# Review of a helical minibinder against glycerol-3-phosphate acyltransferase

The starting design was a 77-residue minibinder that laid its first helix across a largely helical surface of a bacterial glycerol-3-phosphate acyltransferase. All structures and binding outcomes here were predicted by computation, and none was measured in an assay.

Target sequence: MRETLQRYAITFSILSAKPTINRGTLEKESRTLAQRLSVLHGINAPEFFDKAVFTSLVLTLRDEGYISDSGDADVAQTLATWHMLADLVTSDVRMTIETAVAHD

Starting binder sequence: MSEKLRKMSKKELEAELFALKMVAKIYIELLKENPDYAEELKKYVKRLGKIDLDKYSLDEHEKNVKRLTKIFREVQA

Here is the predicted structure of the unmutated complex.
């Protein structure tokens, strides 16, 4: 439910901060942040940070034009999407994501 | 708010519309178990794709964002 929105918010926040990140590293960092979020915010859904879910999510970003075939992100589109998603998640979730990305 | 919108470049507005379309697609993904709202959102996403970017404003964009958010909340209620 809200978990899909949170997964996209996590992934877009990392991609916005690291537009040259390769897809494997993006997947791994997104899953790590998702695990932190699940612990901090009581998300009792083990599939929330499942590898297959994040693999599919990263492929969707490529298919939607956020990540080129070379792996580089479109910065303007990525940033705009992250800002919009950041306004849609709860403020405590947003802060957790922003804090984690800033200290990476 | 109007003042800020008038300062945004056409390229920035294109990125905002692109982001709105993506967020709408994410909502469709969330609503797979609610087919009535998923179909309404699919129609809305298709309409967004037909917007003439030369005429699109951030006032219109803000209204579209609010409409999308309202649809999502109604499904969650």
């Amino acid at each position: 439910m809200r978990e899909t929105l949170q997964r996209y918010a996590i992934t877009f926040s990392i991609l916005s901060a690291k537009p040259t990140i390769n897809r494997g590293t993006l997947e791994k960092e997104s899953r790590t942040l998702a695990q932190r979020l699940s612990v901090l915010h009581g998300i009792n859904a083990p599939e929330f940070f499942d590898k297959a879910v994040f693999t599919s999510l990263v492929l969707t970003l490529r298919d939607e034009g956020y990540i080129s075939d070379s792996g580089d992100a479109d910065v303007a589109q990525t940033l705009a999407t992250w800002h919009m998603l950041a306004d849609l998640v709860t403020s405590d979730v947003r802060m957790t994501i922003e804090t984690a990305v800033a200290h990476d | 708010m109007s003042e800020k919108l008038r300062k945004m470049s056409k390229k920035e507005l294109e990125a905002e519309l692109f982001a709105l379309k993506m967020v709408a697609k994410i909502y469709i993904e969330l609503l797979k178990e609610n087919p009535d709202y998923a179909e309404e959102l699919k129609k809305y996403v298709k309409r967004l794709g037909k917007i003439d970017l030369d005429k699109y404003s951030l006032d219109e964009h803000e209204k579209n964002v609010k409409r999308l958010t309202k649809i999502f909340r109604e499904v969650q209620a």

At one end of the interface, binder Ala15 and Phe18 met the target around Ala76, Gln77 and Tyr66. In the middle, binder Ala19, Leu20, Met22, Val23 and Ile26 covered a mostly nonpolar stretch including target Tyr8, Ala80, Thr81, Met84 and Leu85. Further along, binder Tyr27 reached target Leu88, and binder Leu30 lay against target Met1 and Thr4. Binder Lys25 formed a salt bridge with target Glu64, and binder Glu29 a hydrogen bond with target Tyr8.

Each step mutated the working design, meaning the best binder so far, and was compared with it.

## Step 1: Ala19Lys and Leu30Ile

Ala19Lys with Leu30Ile was predicted to be highly unfavorable for binding, and neither was kept. The variant could not be placed reliably on the target. Ala19 had fitted against target Ala80, Thr81 and Met84, where a long, charged lysine plausibly lacked room, though the isoleucine may also have contributed.

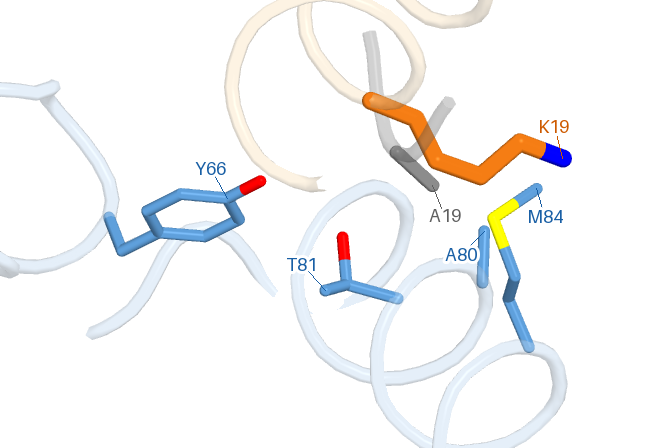
Ala19Lys near target Ala80, Thr81 and Met84, with the old side chain gray, the new one orange and target residues blue. Dashes in these pictures mark polar contacts in a single prediction; only those that persist from model to model count as bonds in the text.

## Step 2: Leu30Thr and Phe72Leu

The Leu30Thr, Phe72Leu variant was computed to bind better and became the working design. Thr30 kept leucine's contacts with target Met1 and Thr4, and a smaller, more polar side chain may have suited this edge of the site. In the third helix, Leu72 grazed target Leu88, whereas Phe72 had made no lasting contact. Binder Tyr27 also gained target Leu5. The credit could not be divided.

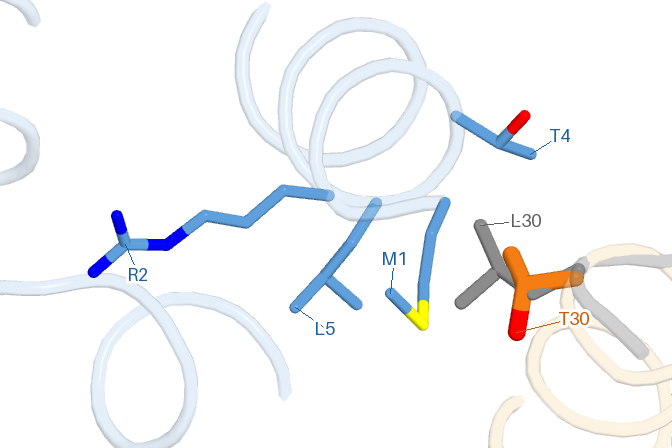
Leu30Thr beside target Met1, Arg2, Thr4 and Leu5.

## Step 3: Glu16Gln and Phe18Val

Glu16Gln and Phe18Val left predicted binding about as it was and were not adopted. Gln16, like the glutamate, only brushed target Ala80 and Met84. Val18 held on to target Gln77 but gave up target Tyr66, suggesting that the aromatic contact was dispensable.

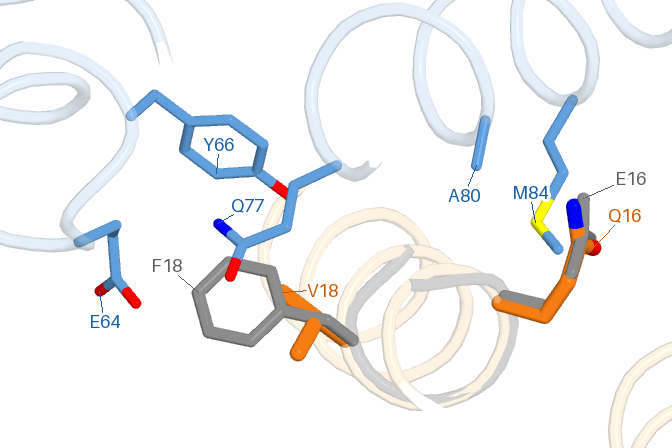
Phe18Val and Glu16Gln with target Tyr66, Gln77, Ala80 and Met84.

## Step 4: Ala19Leu and Glu33Ala

In the Ala19Leu, Glu33Ala variant, modelled recognition of the target was far poorer, and the pair was dropped. No dependable complex emerged. Glu33 had sat in a loop without a regular target partner, so suspicion fell on position 19. Even an uncharged side chain seemed too large for the space against target Ala80, Thr81 and Met84.

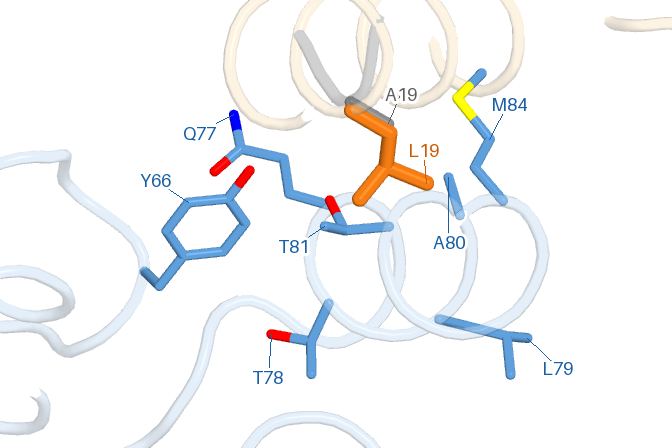
Ala19Leu laid onto the earlier design's pose, near target Ala80, Thr81 and Met84.

## Step 5: Val23Ala and Leu72Met

The Val23Ala, Leu72Met mutant was expected to bind less avidly than the working design and was set aside. Valine had reached both Met84 and Leu85 of the target, while alanine reached only Met84. Met72 sat more firmly against target Leu88, but that apparently did not make up for thinner packing in the hydrophobic center.

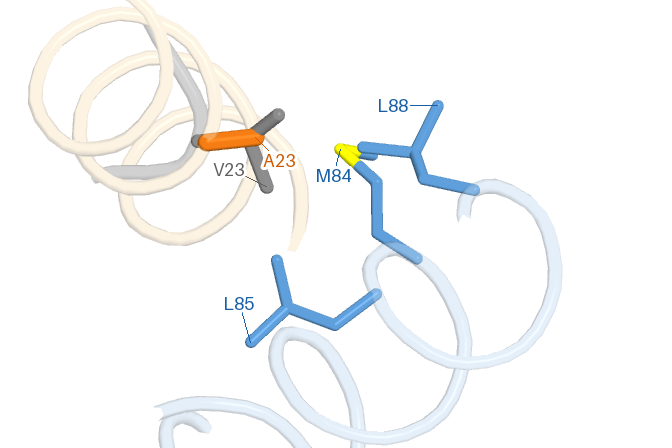
Val23Ala facing target Met84, Leu85 and Leu88.

## Step 6: Tyr27Leu and Asn34Met

Tyr27Leu with Asn34Met was predicted to be highly favorable for binding, and both were carried forward. Tyr27 had been resting on target Leu5, and Leu27 settled against target Leu88 instead. Loop residue 34, previously without a steady partner, now met target Met1, while binder Met22 lost a contact with target Thr81. Both new side chains were nonpolar and found nonpolar partners, so either could have driven the gain.

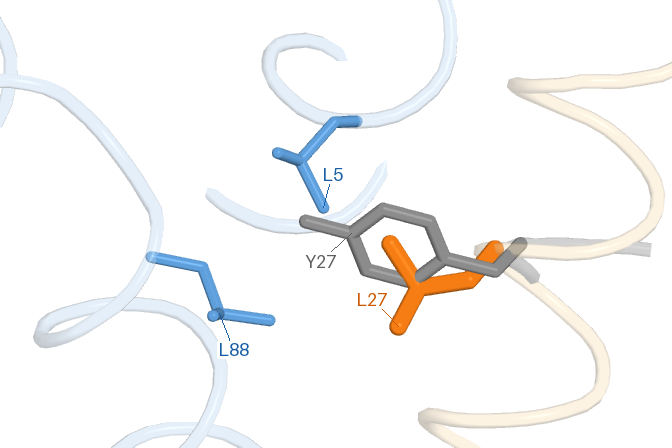
Tyr27Leu with target Leu5 and Leu88.

## Step 7: Ala15Gly, Leu20Phe, Ile26Leu and Glu29Arg

The variant with Ala15Gly, Leu20Phe, Ile26Leu and Glu29Arg was judged far worse in predicted binding and was discarded. Its position on the target became uncertain. Glycine can loosen a helix, phenylalanine added bulk beside target Met84, and arginine reversed the charge beside target Tyr8. Leucine also reshaped the residue that had spanned target Leu5, Tyr8 and Leu85. No single cause could be separated.

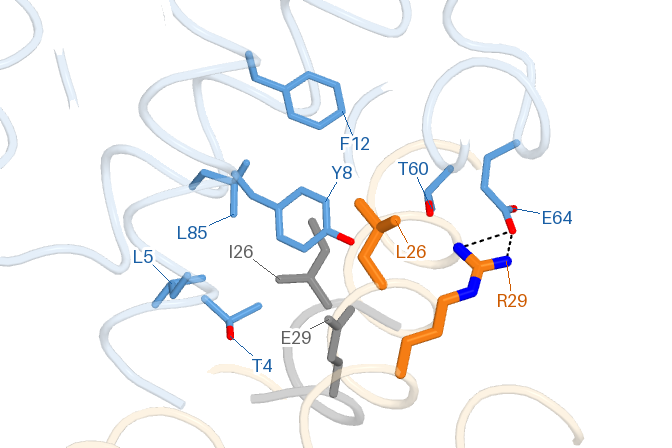
Ile26Leu and Glu29Arg near target Thr4, Leu5, Tyr8 and Leu85.

## Step 8: His61Arg and Gln76Asn

His61Arg and Gln76Asn, both in the third helix, sharply reduced predicted binding and were not kept. Arg61 lost histidine's faint contact with target Met84, and position 76 had no steady partner before or after. These small differences did not explain so large a drop.

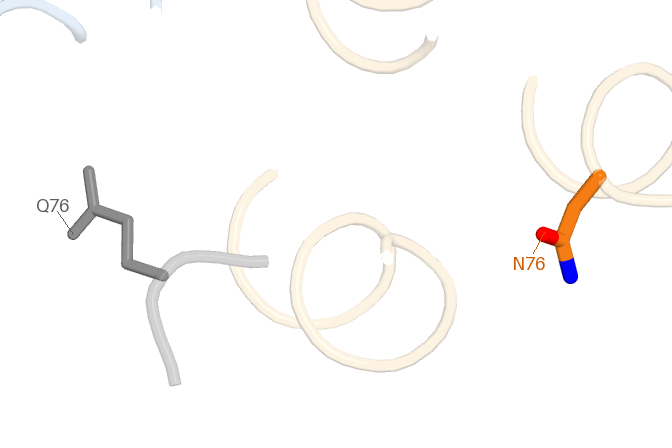
Gln76Asn with the old binder laid onto the new pose and no target residue close enough to draw.

## Step 9: Ala15Asn and Leu20Ile

With Ala15Asn and Leu20Ile, computed recognition was poorer, so the working design stood. Asn15 still met target Ala76 and Gln77, and Ile20 still met target Met84. Binder Met22, Leu72 and Gln76 gained contacts with target Thr81, Leu88 and Arg2 respectively, but binder Ala19 lost target Met84. The helix may have sat less snugly, and both new residues are less inclined to form helices than those they replaced.

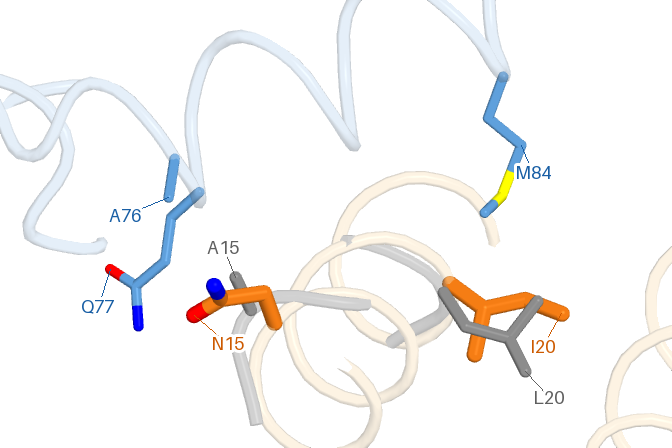
Ala15Asn and Leu20Ile with target Ala76, Gln77 and Met84.

## Step 10: Lys7Gly and Glu29Gln

The Lys7Gly, Glu29Gln mutant was expected to bind about as well as the working design and did not replace it. Loop position 7 stayed clear of the target. Gln29 remained against target Thr4 but lost the hydrogen bond to target Tyr8, which therefore seemed to matter little. Binder Lys25 added packing against target Glu64, while binder Phe18 slipped off target Tyr66.

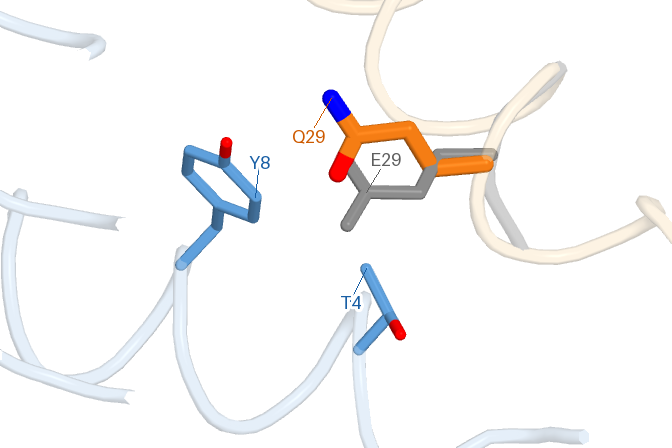
Glu29Gln beside target Thr4 and Tyr8.

## Step 11: Phe18Val, Glu29Gln, Leu72Phe and Gln76Asn

Together, Phe18Val, Glu29Gln, Leu72Phe and Gln76Asn were predicted to favor binding, and all entered the working design. Val18 and Gln29 again gave up target Tyr66 and the bond to target Tyr8, and binder Ala15 lost target Gln77. Where Leu72 had only skimmed target Leu88, the restored Phe72 lay against both it and target Leu5. Asn76 gained a hydrogen bond to target Arg2, and binder Thr30 gained one to the backbone of target Leu5.

Since Phe18Val and Glu29Gln had each appeared in neutral pairs, the benefit plausibly came from the third helix engaging the target, although no variant isolated it.

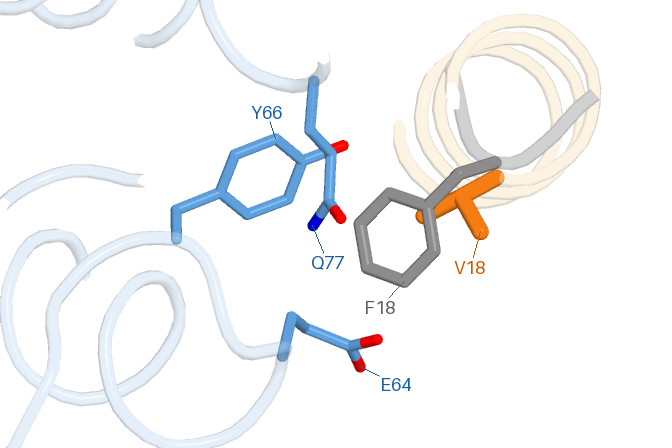
Phe18Val near target Glu64, Tyr66 and Gln77.

## Step 12: His61Arg and Lys66Glu

The His61Arg, Lys66Glu variant was judged far worse in modelled binding and was dropped. Arg61 grazed target Met84 as histidine had, binder position 66 stayed off the target, and binder Ala15 regained target Gln77. The contacts offered no explanation, but His61Arg had now appeared in two steep declines and was the likelier culprit.

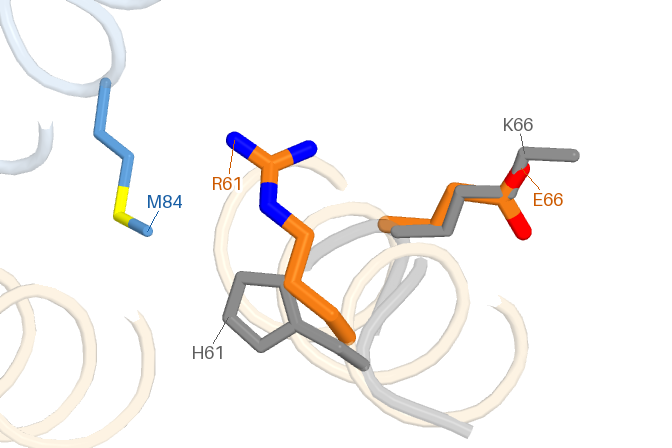
His61Arg and Lys66Glu with target Met84.

## Step 13: Ala19Val and Leu31Tyr

Ala19Val and Leu31Tyr reduced predicted binding and were not retained. Val19 kept target Ala80 and Thr81 but exchanged target Met84 for Gln77, and binder Ala15 lost target Ala76. Tyr31 made only a glancing new contact with target Arg2. The branched valine may have nudged the helix out of its seat.

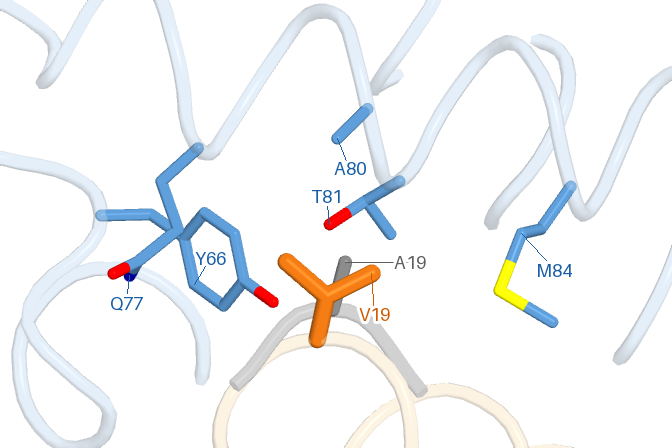
Ala19Val among target Gln77, Ala80, Thr81 and Met84.

## Step 14: Ala15Val, Ala19Ser, Leu20Ile and Leu27Phe

With Ala15Val, Ala19Ser, Leu20Ile and Leu27Phe, predicted recognition was far poorer, and the set was rejected. Ser19 kept alanine's partners and added a hydrogen bond to target Thr81. Val15 added target Gln77, while Ile20 and Phe27 stayed on target Met84 and Leu88. Binder Gln29 bonded to target Tyr8, and binder Met22 and Lys25 gained packing, but binder Thr30 lost its bond to the target backbone.

More contacts thus did not mean better predicted binding. Burying a hydroxyl or weakening the helix with branched residues may have cost more than the contacts returned.

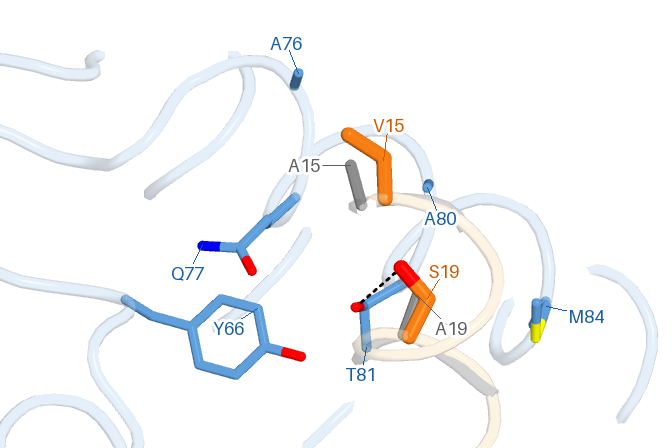
Ala19Ser and Ala15Val near target Ala76, Gln77, Ala80, Thr81 and Met84.

## Step 15: Glu16Ile, Ala19Phe, Met22Ser and Val65Phe

The mutant carrying Glu16Ile, Ala19Phe, Met22Ser and Val65Phe was expected to bind far less avidly and was abandoned. No trustworthy binding position was found. Phenylalanine probably crowded the space at 19, while serine removed the long side chain that had covered target Tyr8, Glu64 and Tyr66. The other mutations altered residues at the fringe of target Met84 and could have contributed.

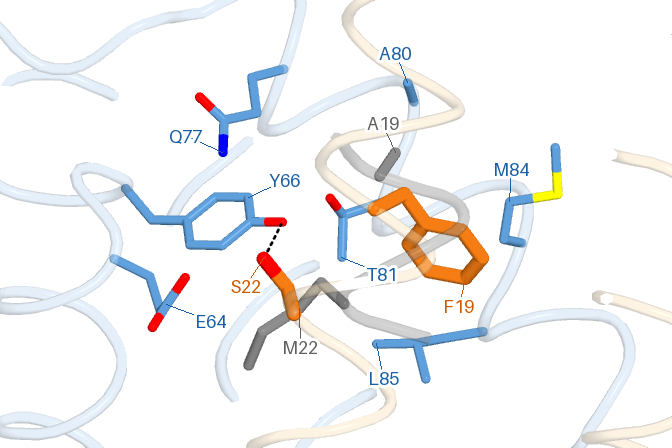
Ala19Phe and Met22Ser near target Glu64, Tyr66, Ala80, Thr81 and Met84.

## Step 16: Glu16Gln and Ile51Met

Glu16Gln with Ile51Met was computed to be highly unfavorable for binding, and neither was kept. Position 16 still brushed target Ala80 and Met84, loop position 51 stayed off the target, and binder Ala15 regained target Gln77. The contacts did not account for the loss. Glu16Gln had been tolerated in step 3, so Ile51Met may have disturbed the binder's own fold.

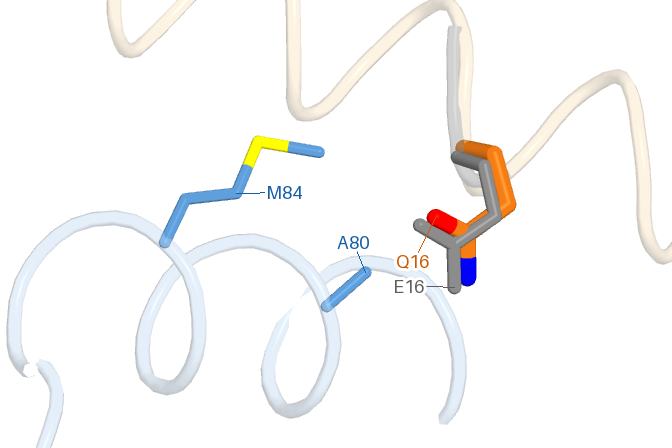
Glu16Gln beside target Ala80 and Met84.

## Step 17: Val18Gln, Ile26Tyr, Leu27Pro and Val75Asn

The Val18Gln, Ile26Tyr, Leu27Pro and Val75Asn variant was judged far worse in predicted binding and was discarded. It could not be positioned with any certainty. Proline probably disrupted the main binding helix where leucine had met target Leu88, and tyrosine may have overfilled the space among target Leu5, Tyr8 and Leu85. Neither effect was tested alone.

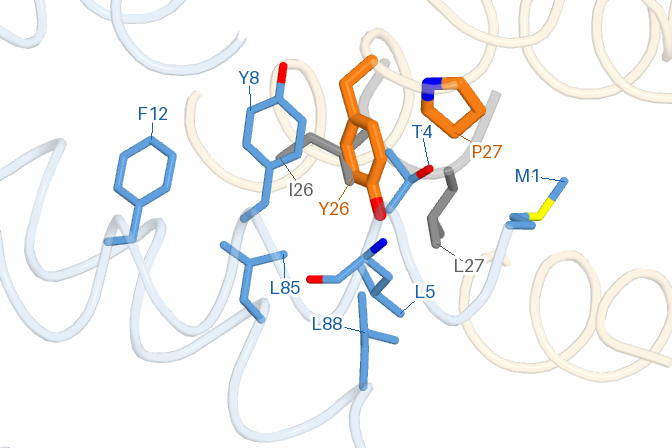
Ile26Tyr and Leu27Pro near target Leu5, Tyr8, Leu85 and Leu88.

## The final design

The best design overall came from step 11. It was predicted to bind far better than the start, with a confidently modelled interface. It carried Phe18Val, Tyr27Leu, Glu29Gln, Leu30Thr, Asn34Met and Gln76Asn, with position 72 back at phenylalanine.

Final binder sequence: MSEKLRKMSKKELEAELVALKMVAKILIQTLKEMPDYAEELKKYVKRLGKIDLDKYSLDEHEKNVKRLTKIFREVNA

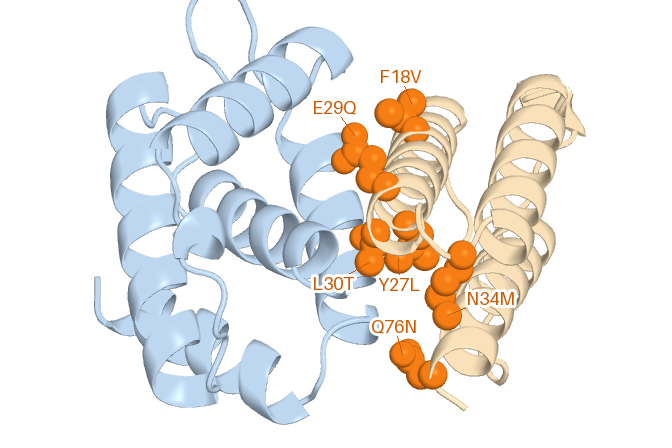
The whole final complex, with the target pale blue, the binder pale orange and side chains that differ from the start as orange spheres.

## What this target wants from a binder

Although every mutation was tested in combination, the predictions favored an intact first helix with a closely fitted nonpolar face. That meant alanine at binder positions 15 and 19, the latter against target Ala80, Thr81 and Met84. Binder Leu20, Val23, Ile26 and Leu27 supplied aliphatic packing across target Leu5, Met84, Leu85 and Leu88. Binder Met22 covered target Tyr8 and Tyr66, beside the salt bridge from binder Lys25 to target Glu64.

Near the target's N-terminus, the favored design used small polar residues, with Thr30 bonding to the backbone of target Leu5 and Asn76 to target Arg2. Binder Phe72 covered target Leu5 and Leu88. An aromatic residue at binder position 18 and an acid at 29 appeared unnecessary.

The predictions argued most consistently against replacing binder Ala19. They also disfavored variants that shrank Val23, put glycine or proline in the binding helix, or carried Ile20, Arg61 or Met51, even though the last two made little or no contact with the target.